The target is a bacterial methylated-DNA--[protein]-cysteine S-methyltransferase.

Target sequence: MKTNYFIYSVQGLYLALELQGQQLSYAALAQTPEAAQHLLAEHLACSPTAVRERLTTEPDPNLLALLKRWQQQQLTAADFIWQGSAFQQQVWQALLSIPPGETRSYQELAVQLQRPRAYRAVANACGANSIAWLVPCHRVVRSDGSLSGYRWGIALKQQLLAKEAAARAK

Starting binder sequence: QYPMSGKELIDEILERLEKLPEGASEEYLFNYALRLASLKVGDINPFPVAIAFKAMDKLKARRKARRENQ

Predicted complex (target, then binder):
């Protein structure tokens, strides 16, 4: 199985991506390409120079197909390599059903998972997500609509929600 | 159709960067390289950033080598 690395420029933001065969195992979101590079370097426990040597500079049909499925809202658990508990993976899989431009509360997601008292554990699972944007933990908010946190920073969570709301209104 | 490999594009962008003044900022040079890479490969390809980084690394290495040979 071949592992490939990318920094993908999308909607004025940058995704650092780790793709193992056809499955995405890591994604970090950043405001600049340098920040994305640093996040990937941290993930790989190597220098930024070593990261640049690992970045793919040729077309990758597996990534292009995955990005197209993402654009078509067709990603499933099979598109990812998740490292987490069975409960965490149930939460992450449930996130894939939240369309862009919509949100859920942590409580609503807990009820959906038939664990209505486990909303804090749902929030913890959302925070443990290692795959930014494509596994949309940014679409889960508090019941009053306020934002509680985001692994890549609340400012990025706000930006993603605003972009998705604007795209839906059109 | 693949008019150019990633290595060939890096080298083409490096040649264009070499024509810019050494006083140009690193940010300006990177953004110039990124724009060139994006124009050549199109907006759906996920590697223009990697191409720009690698062209900049080669430019810095060439400029360092010239200064050390003086």
């Amino acid at each position: 199985m071949k592992t490939n690395y990318f920094i993908y420029s999308v909607q004025g933001l940058y995704l650092a991506l780790e793709l193992q065969g056809q499955q995405l195992s890591y994604a970090a979101l950043a405001q600049t390409p340098e920040a994305a590079q640093h996040l990937l370097a941290e993930h790989l426990a190597c220098s930024p120079t070593a990261v640049r040597e690992r970045l793919t500079t040729e077309p990758d049909p597996n990534l292009l197909a995955l990005l197209k499925r993402w654009q078509q809202q067709q990603l499933t658990a099979a598109d990812f390599i998740w490292q987490g508990s069975a409960f965490q993976q149930q939460v992450w899989q449930a996130l894939l059903s939240i369309p862009p431009g919509e949100t859920r509360s942590y409580q609503e997601l807990a009820v959906q998972l038939q664990r209505p008292r486990a909303y804090r554990a749902v929030a913890n699972a959302c925070g443990a997500n290692s795959i930014a944007w494509l596994v949309p933990c940014h679409r889960v908010v508090r019941s009053d609509g306020s934002l509680s946190g985001y692994r890549w920073g609340i400012a990025l969570k706000q930006q993603l929600l605003a972009k998705e709301a604007a795209a839906r209104a059109k | 159709q693949y008019p150019m490999s990633g290595k060939e594009l890096i080298d083409e962008i490096l040649e264009r960067l070499e024509k810019l003044p050494e006083g140009a900022s690193e940010e300006y040079l990177f953004n110039y390289a990124l724009r060139l890479a994006s124009l050549k490969v199109g907006d759906i390809n996920p590697f223009p950033v990697a191409i720009a980084f690698k062209a900049m690394d080669k430019l810095k290495a060439r400029r360092k080598a010239r200064r050390e040979n003086q």

All structures and effects described here come from computer prediction, and none has been confirmed by experiment.

## Candidate 1: positions 4 and 34

What do M4→F and L34→M do to the starting binder, our first baseline? Its loop residue M4 has no consistent contact with the target, and L34, in helix 2, only grazes target Y14.

Result: A predicted gain, and the pair becomes part of the baseline. F4 rests against target P59, while M34 brushes target S9. Binder P46 also reaches target L67, and binder F53 leaves target Q37. An aromatic ring against a proline is a plausible source of the gain, but neither edit is tested alone.

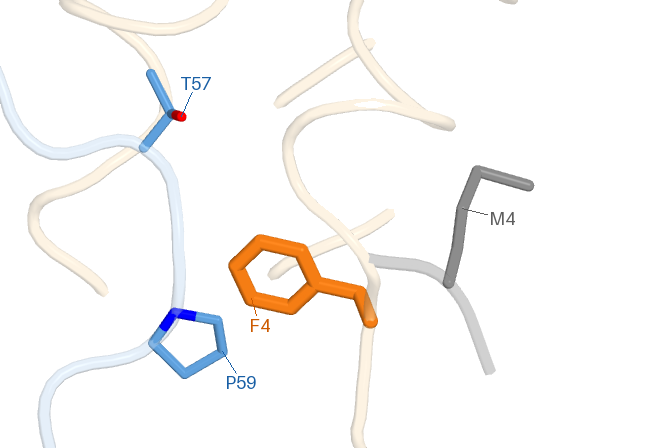
M4→F near target T57 and P59, with the old binder laid onto the new pose; the old side chain is gray, the new one orange and target residues blue. In every panel, a dashed line is a polar contact in that particular model; the description keeps to bonds found in a majority of the models.

## Candidate 2: position 47

How does the binder respond to F47→T in strand 2? F47 spreads across target F6, T57, E58, P59, D60 and L64.

Result: The predicted gain is large, and T47 is carried forward. Of those partners it keeps only target T57, while binder I44 picks up target L67. Threonine is compact and branched at the beta carbon, a shape that suits strands, so it may let this segment settle better than the bulky ring does. Touching many residues need not mean fitting well.

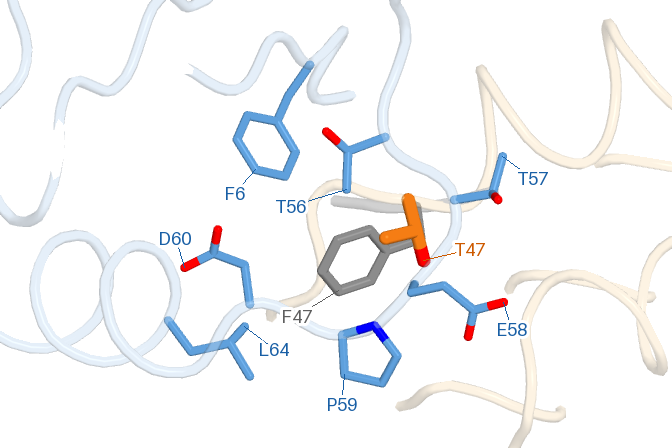
F47→T with target F6, T56 through D60, and L64.

## Candidate 3: positions 6 and 49

What happens with two tyrosines, G6→Y and V49→Y? In helix 1, G6 forms a backbone hydrogen bond with target E58. In helix 3, V49 sits against target I7 and Y14.

Result: This candidate is predicted to bind far more weakly, and the baseline stands. The binder cannot be placed reliably on the target, so there are no new contacts to interpret. Both edits put a large ring where a small residue lies close to the target. Crowding is a reasonable guess, at either site or both.

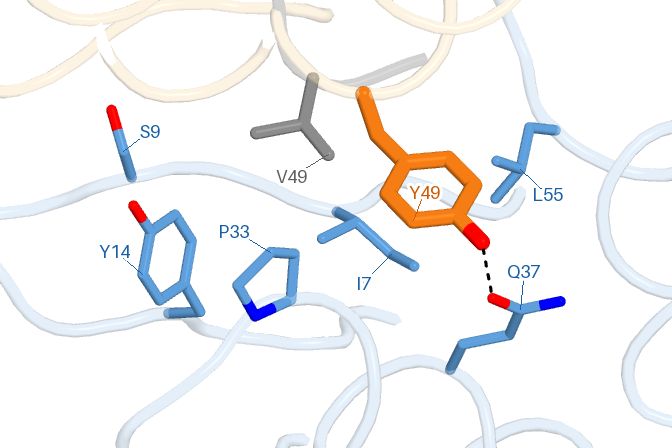
V49→Y with target I7, S9, Y14, P33, Q37 and L55.

## Candidate 4: positions 44 and 45

How do I44→Y and N45→T fare in strand 2? Binder I44 leans on target L67, and N45 has only glancing contact with target Y8 and L64.

Result: The pair brings a large predicted loss and is dropped. Both new residues merely skim target Y8 and L64, and position 44 no longer holds L67. Tyrosine may fit this nonpolar patch less well than an aliphatic side chain, although T45 could share the responsibility.

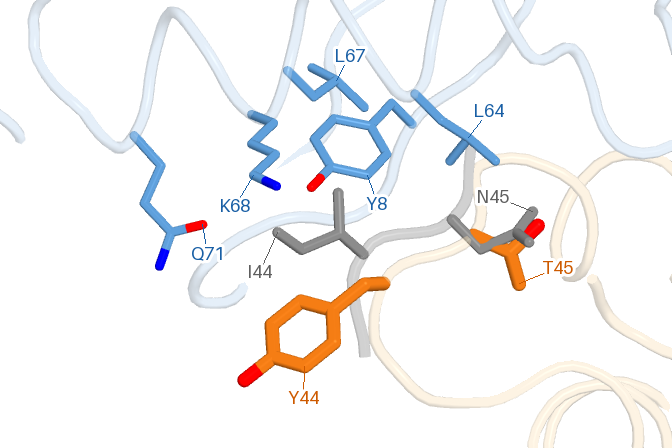
I44→Y and N45→T with target Y8, L64, L67, K68 and Q71.

## Candidate 5: positions 2 and 44

What comes of Y2→F together with I44→L? Binder Y2, in a loop, lies against target P59 and L64, while I44 touches target L67.

Result: The pair is predicted to be neutral, so the baseline is unchanged. F2 keeps both partners, suggesting that the tyrosine hydroxyl adds little. L44 moves over to target K68, whose long side chain offers a nonpolar stretch. A residue of similar size and character seems acceptable at 44.

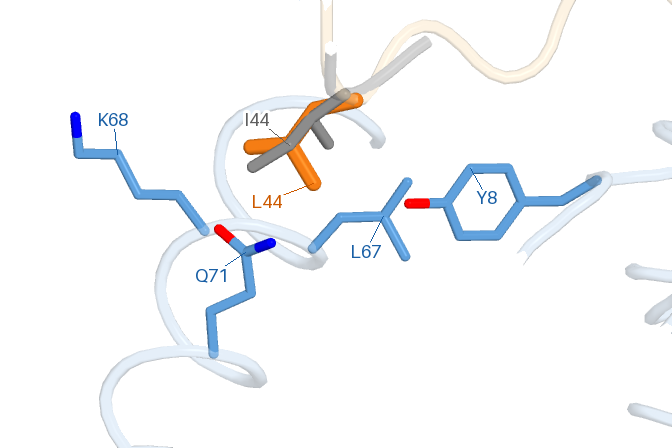
I44→L with target Y8, L67, K68 and Q71.

## Candidate 6: position 46

What is the effect of P46→I? This strand 2 proline nestles among target F6, Y8, L63 and L67.

Result: The binder is predicted to bind more tightly, and I46 joins the baseline. The binder repositions, with I46 against target Y8, V10 and L67. Binder P3 now meets target P59, V41 meets target K68, and D43 forms a backbone hydrogen bond with target Q71. Binder I44 gives up target L67, and T47 gives up target T57. Isoleucine probably helps by offering a hydrophobic side chain on a backbone better suited to a strand than proline's.

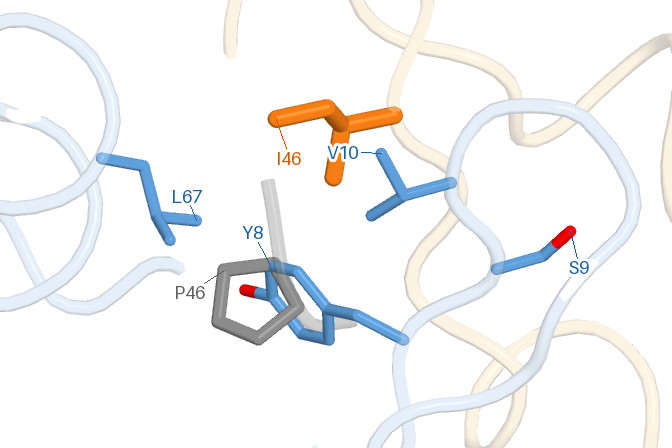
P46→I with target Y8, S9, V10 and L67, the old binder laid onto the new pose.

## Candidate 7: acid length at position 43

Does D43→E make a difference? Binder D43 sits in a loop and makes the backbone hydrogen bond with target Q71.

Result: No real change is predicted, and D43 stays. E43 preserves the bond, as might be expected when the charge is the same and the link runs through the backbone. Binder P3 loses target P59 at no evident cost.

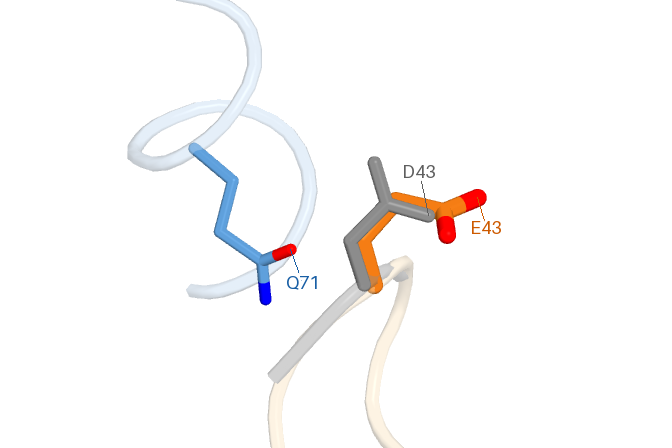
D43→E with target Q71.

## Candidate 8: polarity at position 43

What about D43→L, which puts a hydrophobic side chain on the binder residue bonded to target Q71?

Result: This edit is predicted to be deleterious and is not kept. L43 finds no lasting partner, and the binder sits differently. Binder I44 gains target Y8, L64 and K68, but V41 loses target K68, I46 loses target V10, and P3 loses target P59. Since both acids are tolerated, a polar or charged side chain may help this loop hold its shape.

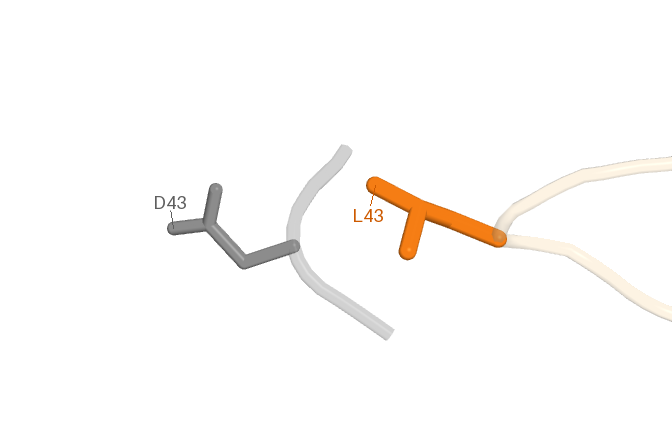
D43→L, with the old binder laid onto the new pose and no target residue near enough to draw.

## Candidate 9: the hydroxyl at position 47

What does T47→V do? In the current baseline, the backbone of binder T47 is hydrogen bonded to the backbone of target S9.

Result: Predicted binding is about the same, and T47 remains. V47 keeps that bond and adds side-chain contact with S9. Binder M34 gains target Y14, and P3 lets go of target P59. Valine has nearly the shape of threonine without its hydroxyl, so compact branching appears to matter more than polarity here.

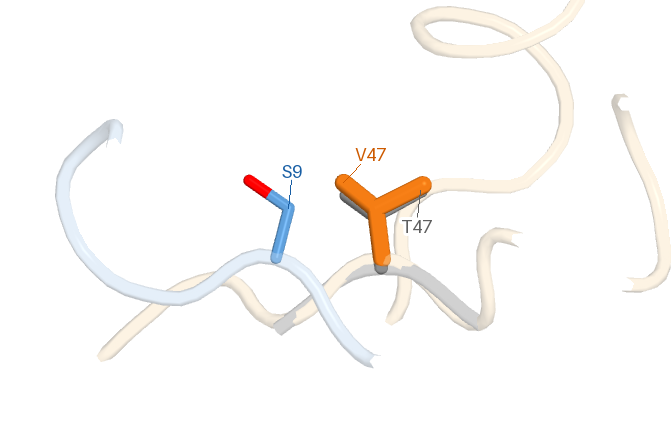
T47→V with target S9.

## Candidate 10: position 57

How does D57→E turn out? Binder D57, in helix 3, forms a salt bridge with target R52.

Result: The edit is predicted to be neutral and is not adopted. Binder E57 makes no persistent contact. The salt bridge from binder K54 to target E53 also disappears, along with the P3 contact. Exposed charge pairs compete with water and often contribute little, which may be why losing two goes unpenalized.

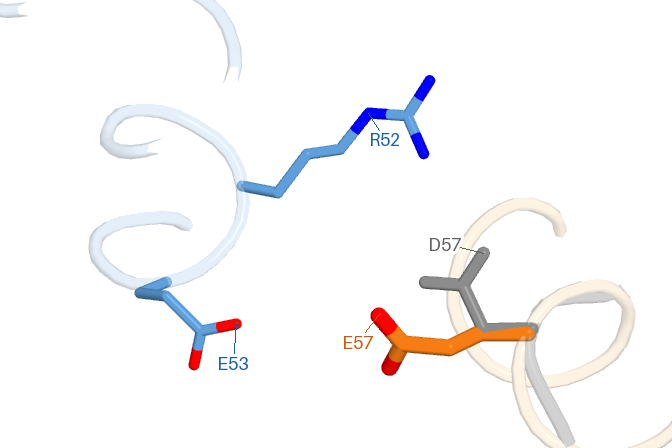
D57→E with target R52 and E53.

## Candidate 11: position 53

What follows from F53→Y? This helix 3 ring lies against target P33, R52 and L55.

Result: Neither a gain nor a loss is predicted, so F53 is retained. Y53 keeps target R52 and L55 and forms a hydrogen bond with target Q37, but leaves P33. Binder V49 also loses target S9, and P3 loses target P59. The new bond may simply offset the lost packing.

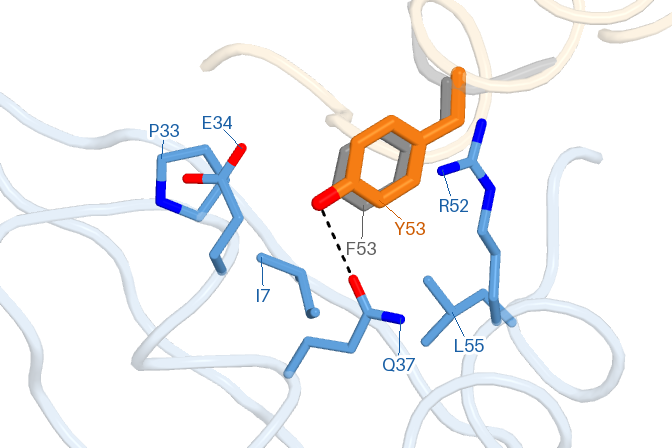
F53→Y with target I7, P33, E34, Q37, R52 and L55.

## Candidate 12: positions 30 and 51

What do F30→H and I51→R bring? Binder F30, in helix 2, touches target P33, and I51, in helix 3, touches target T57.

Result: A predicted loss, which leaves the baseline as it is. H30 falls out of contact. R51 still lies against target T57 and adds a hydrogen bond to its backbone. Binder L9 takes over from P3 at target P59, and binder K7 loses its backbone hydrogen bond with target E58. Both edits make a hydrophobic contact more polar, and either could be the cause.

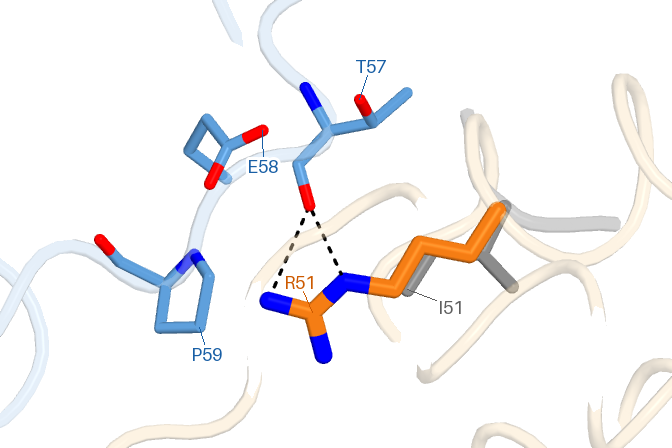
I51→R with target T57, E58 and P59.

## Candidate 13: positions 50 and 57

How does helix 3 take A50→S with D57→F? Binder A50 rests on target L55, and D57 pairs with target R52.

Result: The binder is predicted to bind more weakly, and neither edit is kept. S50 stays on L55 and hydrogen bonds to the backbone of target T56, while F57 finds no regular partner. Binder I51 loses target T57, and K54 loses its salt bridge. Candidate 10 sheds the same two salt bridges without penalty, so a disturbed fit around S50 or an unpartnered F57 ring seems a likelier cause.

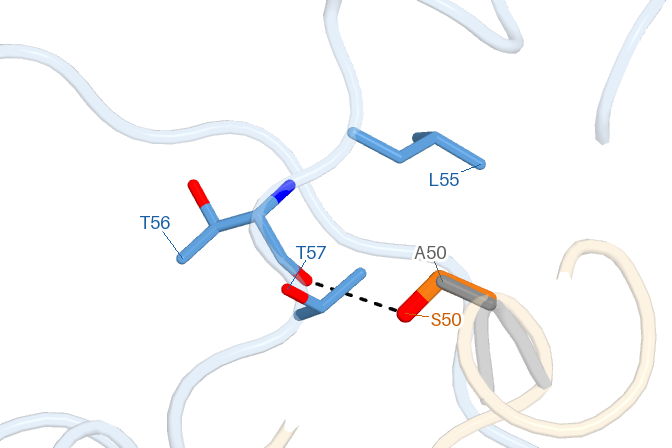
A50→S with target L55, T56 and T57.

## Candidate 14: position 54

What happens with K54→V? Binder K54, in helix 3, supplies the salt bridge to target E53.

Result: The outcome is a predicted loss, so K54 stays. V54 only just reaches target T57, and the binder moves. Its strand 2 gains contacts with target F6, S9 and L64, but P3, V41 and D43 lose their partners. Given candidate 10, the missing salt bridge is probably not the whole explanation. Valine is also shorter than lysine and less at home in a helix.

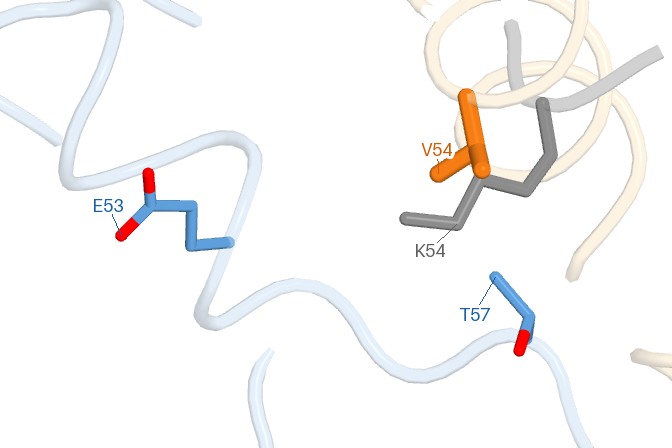
K54→V with target E53 and T57.

## Candidate 15: positions 41 and 53

What is the effect of V41→Q with F53→E? Binder V41, in strand 1, meets target K68, and F53 covers target P33, R52 and L55.

Result: Together they are predicted to be deleterious, and both are set aside. Q41 touches target K68 and Q71 and hydrogen bonds to the backbone of target L64. The new glutamate at 53 keeps only target R52. Binder F30 loses target P33, D43 loses its hydrogen bond, and K54 loses its salt bridge. Removing the ring plausibly uncovers a nonpolar patch, though Q41 may contribute too.

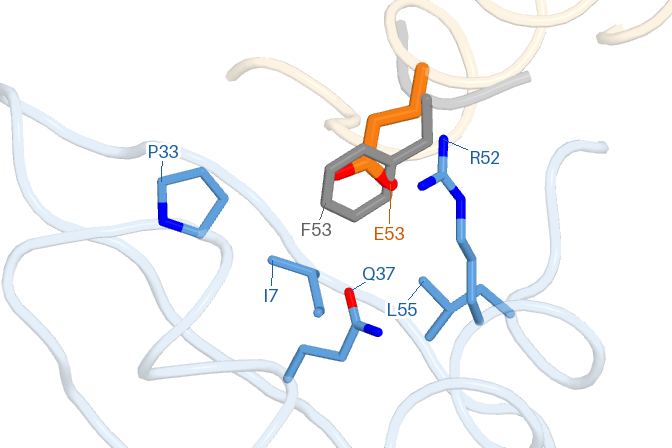
F53→E with target I7, P33, Q37, R52 and L55.

## Candidate 16: position 51

What does I51→D do on its own? Binder I51 lies against target T57, next to the acidic target E58.

Result: Weaker binding is predicted, and the baseline keeps I51. D51 still touches T57, but binder G6 and K7 both lose their backbone hydrogen bonds with E58. Binder L39 replaces P3 at target P59. Repulsion from E58 may play a part, but the arginine in candidate 12 also accompanies a loss, which suggests a more general preference for a nonpolar side chain.

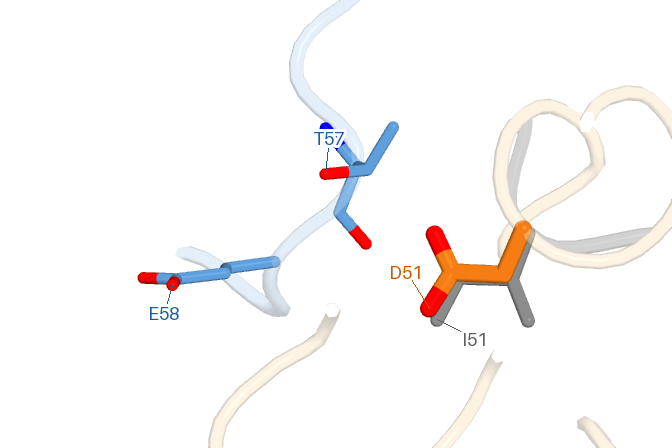
I51→D with target T57 and E58.

## Candidate 17: position 42

How does G42→V fare? This glycine lies in the loop between the binder's strands and makes only faint contact with target Q71.

Result: The predicted loss is large, and the edit is discarded. V42 has no dependable contact, and the binder changes position. Binder I44 gains target Y8, L64 and L67, while P3, K7 and V41 lose target P59, E58 and K68, respectively. Glycine can adopt backbone angles that valine cannot, so it probably serves to shape the turn.

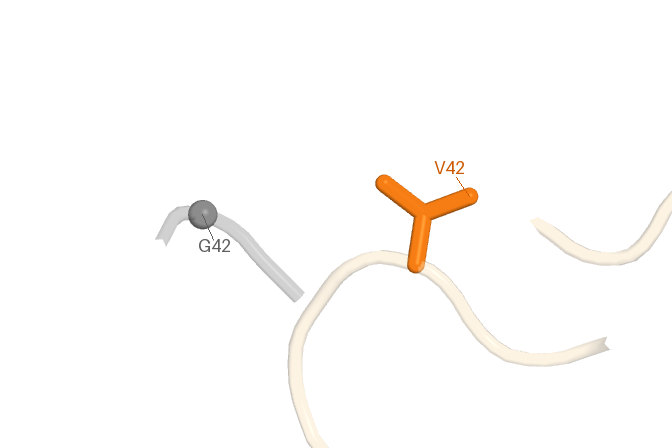
G42→V, with the old binder laid onto the new pose and no target residue near enough to draw.

## What the target favors

The best design overall is candidate 6, which carries M4→F, L34→M, F47→T and P46→I. It is predicted to bind far more tightly than the starting binder, with a confidently modelled interface.

Final binder sequence: QYPFSGKELIDEILERLEKLPEGASEEYLFNYAMRLASLKVGDINITPVAIAFKAMDKLKARRKARRENQ

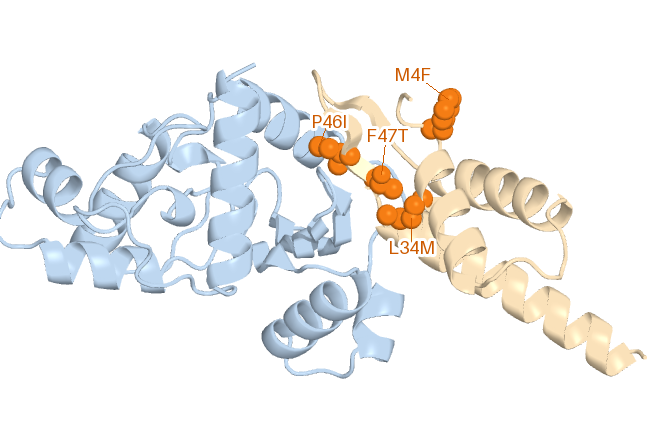
The whole final complex, with the target pale blue, the binder pale orange and side chains that differ from the start shown as orange spheres.

The predictions favor a binder that lies along the target's strand, with backbone hydrogen bonds from binder 47 to target S9 and from binder V49 to target I7. Isoleucine is preferred to proline at binder 46, facing target Y8, V10 and L67. Position 47 does best with a small branched residue, threonine or valine, rather than phenylalanine. The turn before them favors glycine at 42 and either acid at 43.

In helix 3, the predictions favor nonpolar I51 against target T57, and lysine over valine at 54. Phenylalanine or tyrosine suits 53, against target R52 and L55. Evidence from paired edits is less certain, but it supports keeping binder G6, V49 and A50 small, 44 aliphatic and F30 against target P33.

The edits to avoid, by these predictions, are those that restrict the turn, put charge at 51 or add large rings at close contacts. An extra hydrogen bond is not enough to earn a predicted gain on this target, where backbone fit and well-sized nonpolar side chains appear to count for more.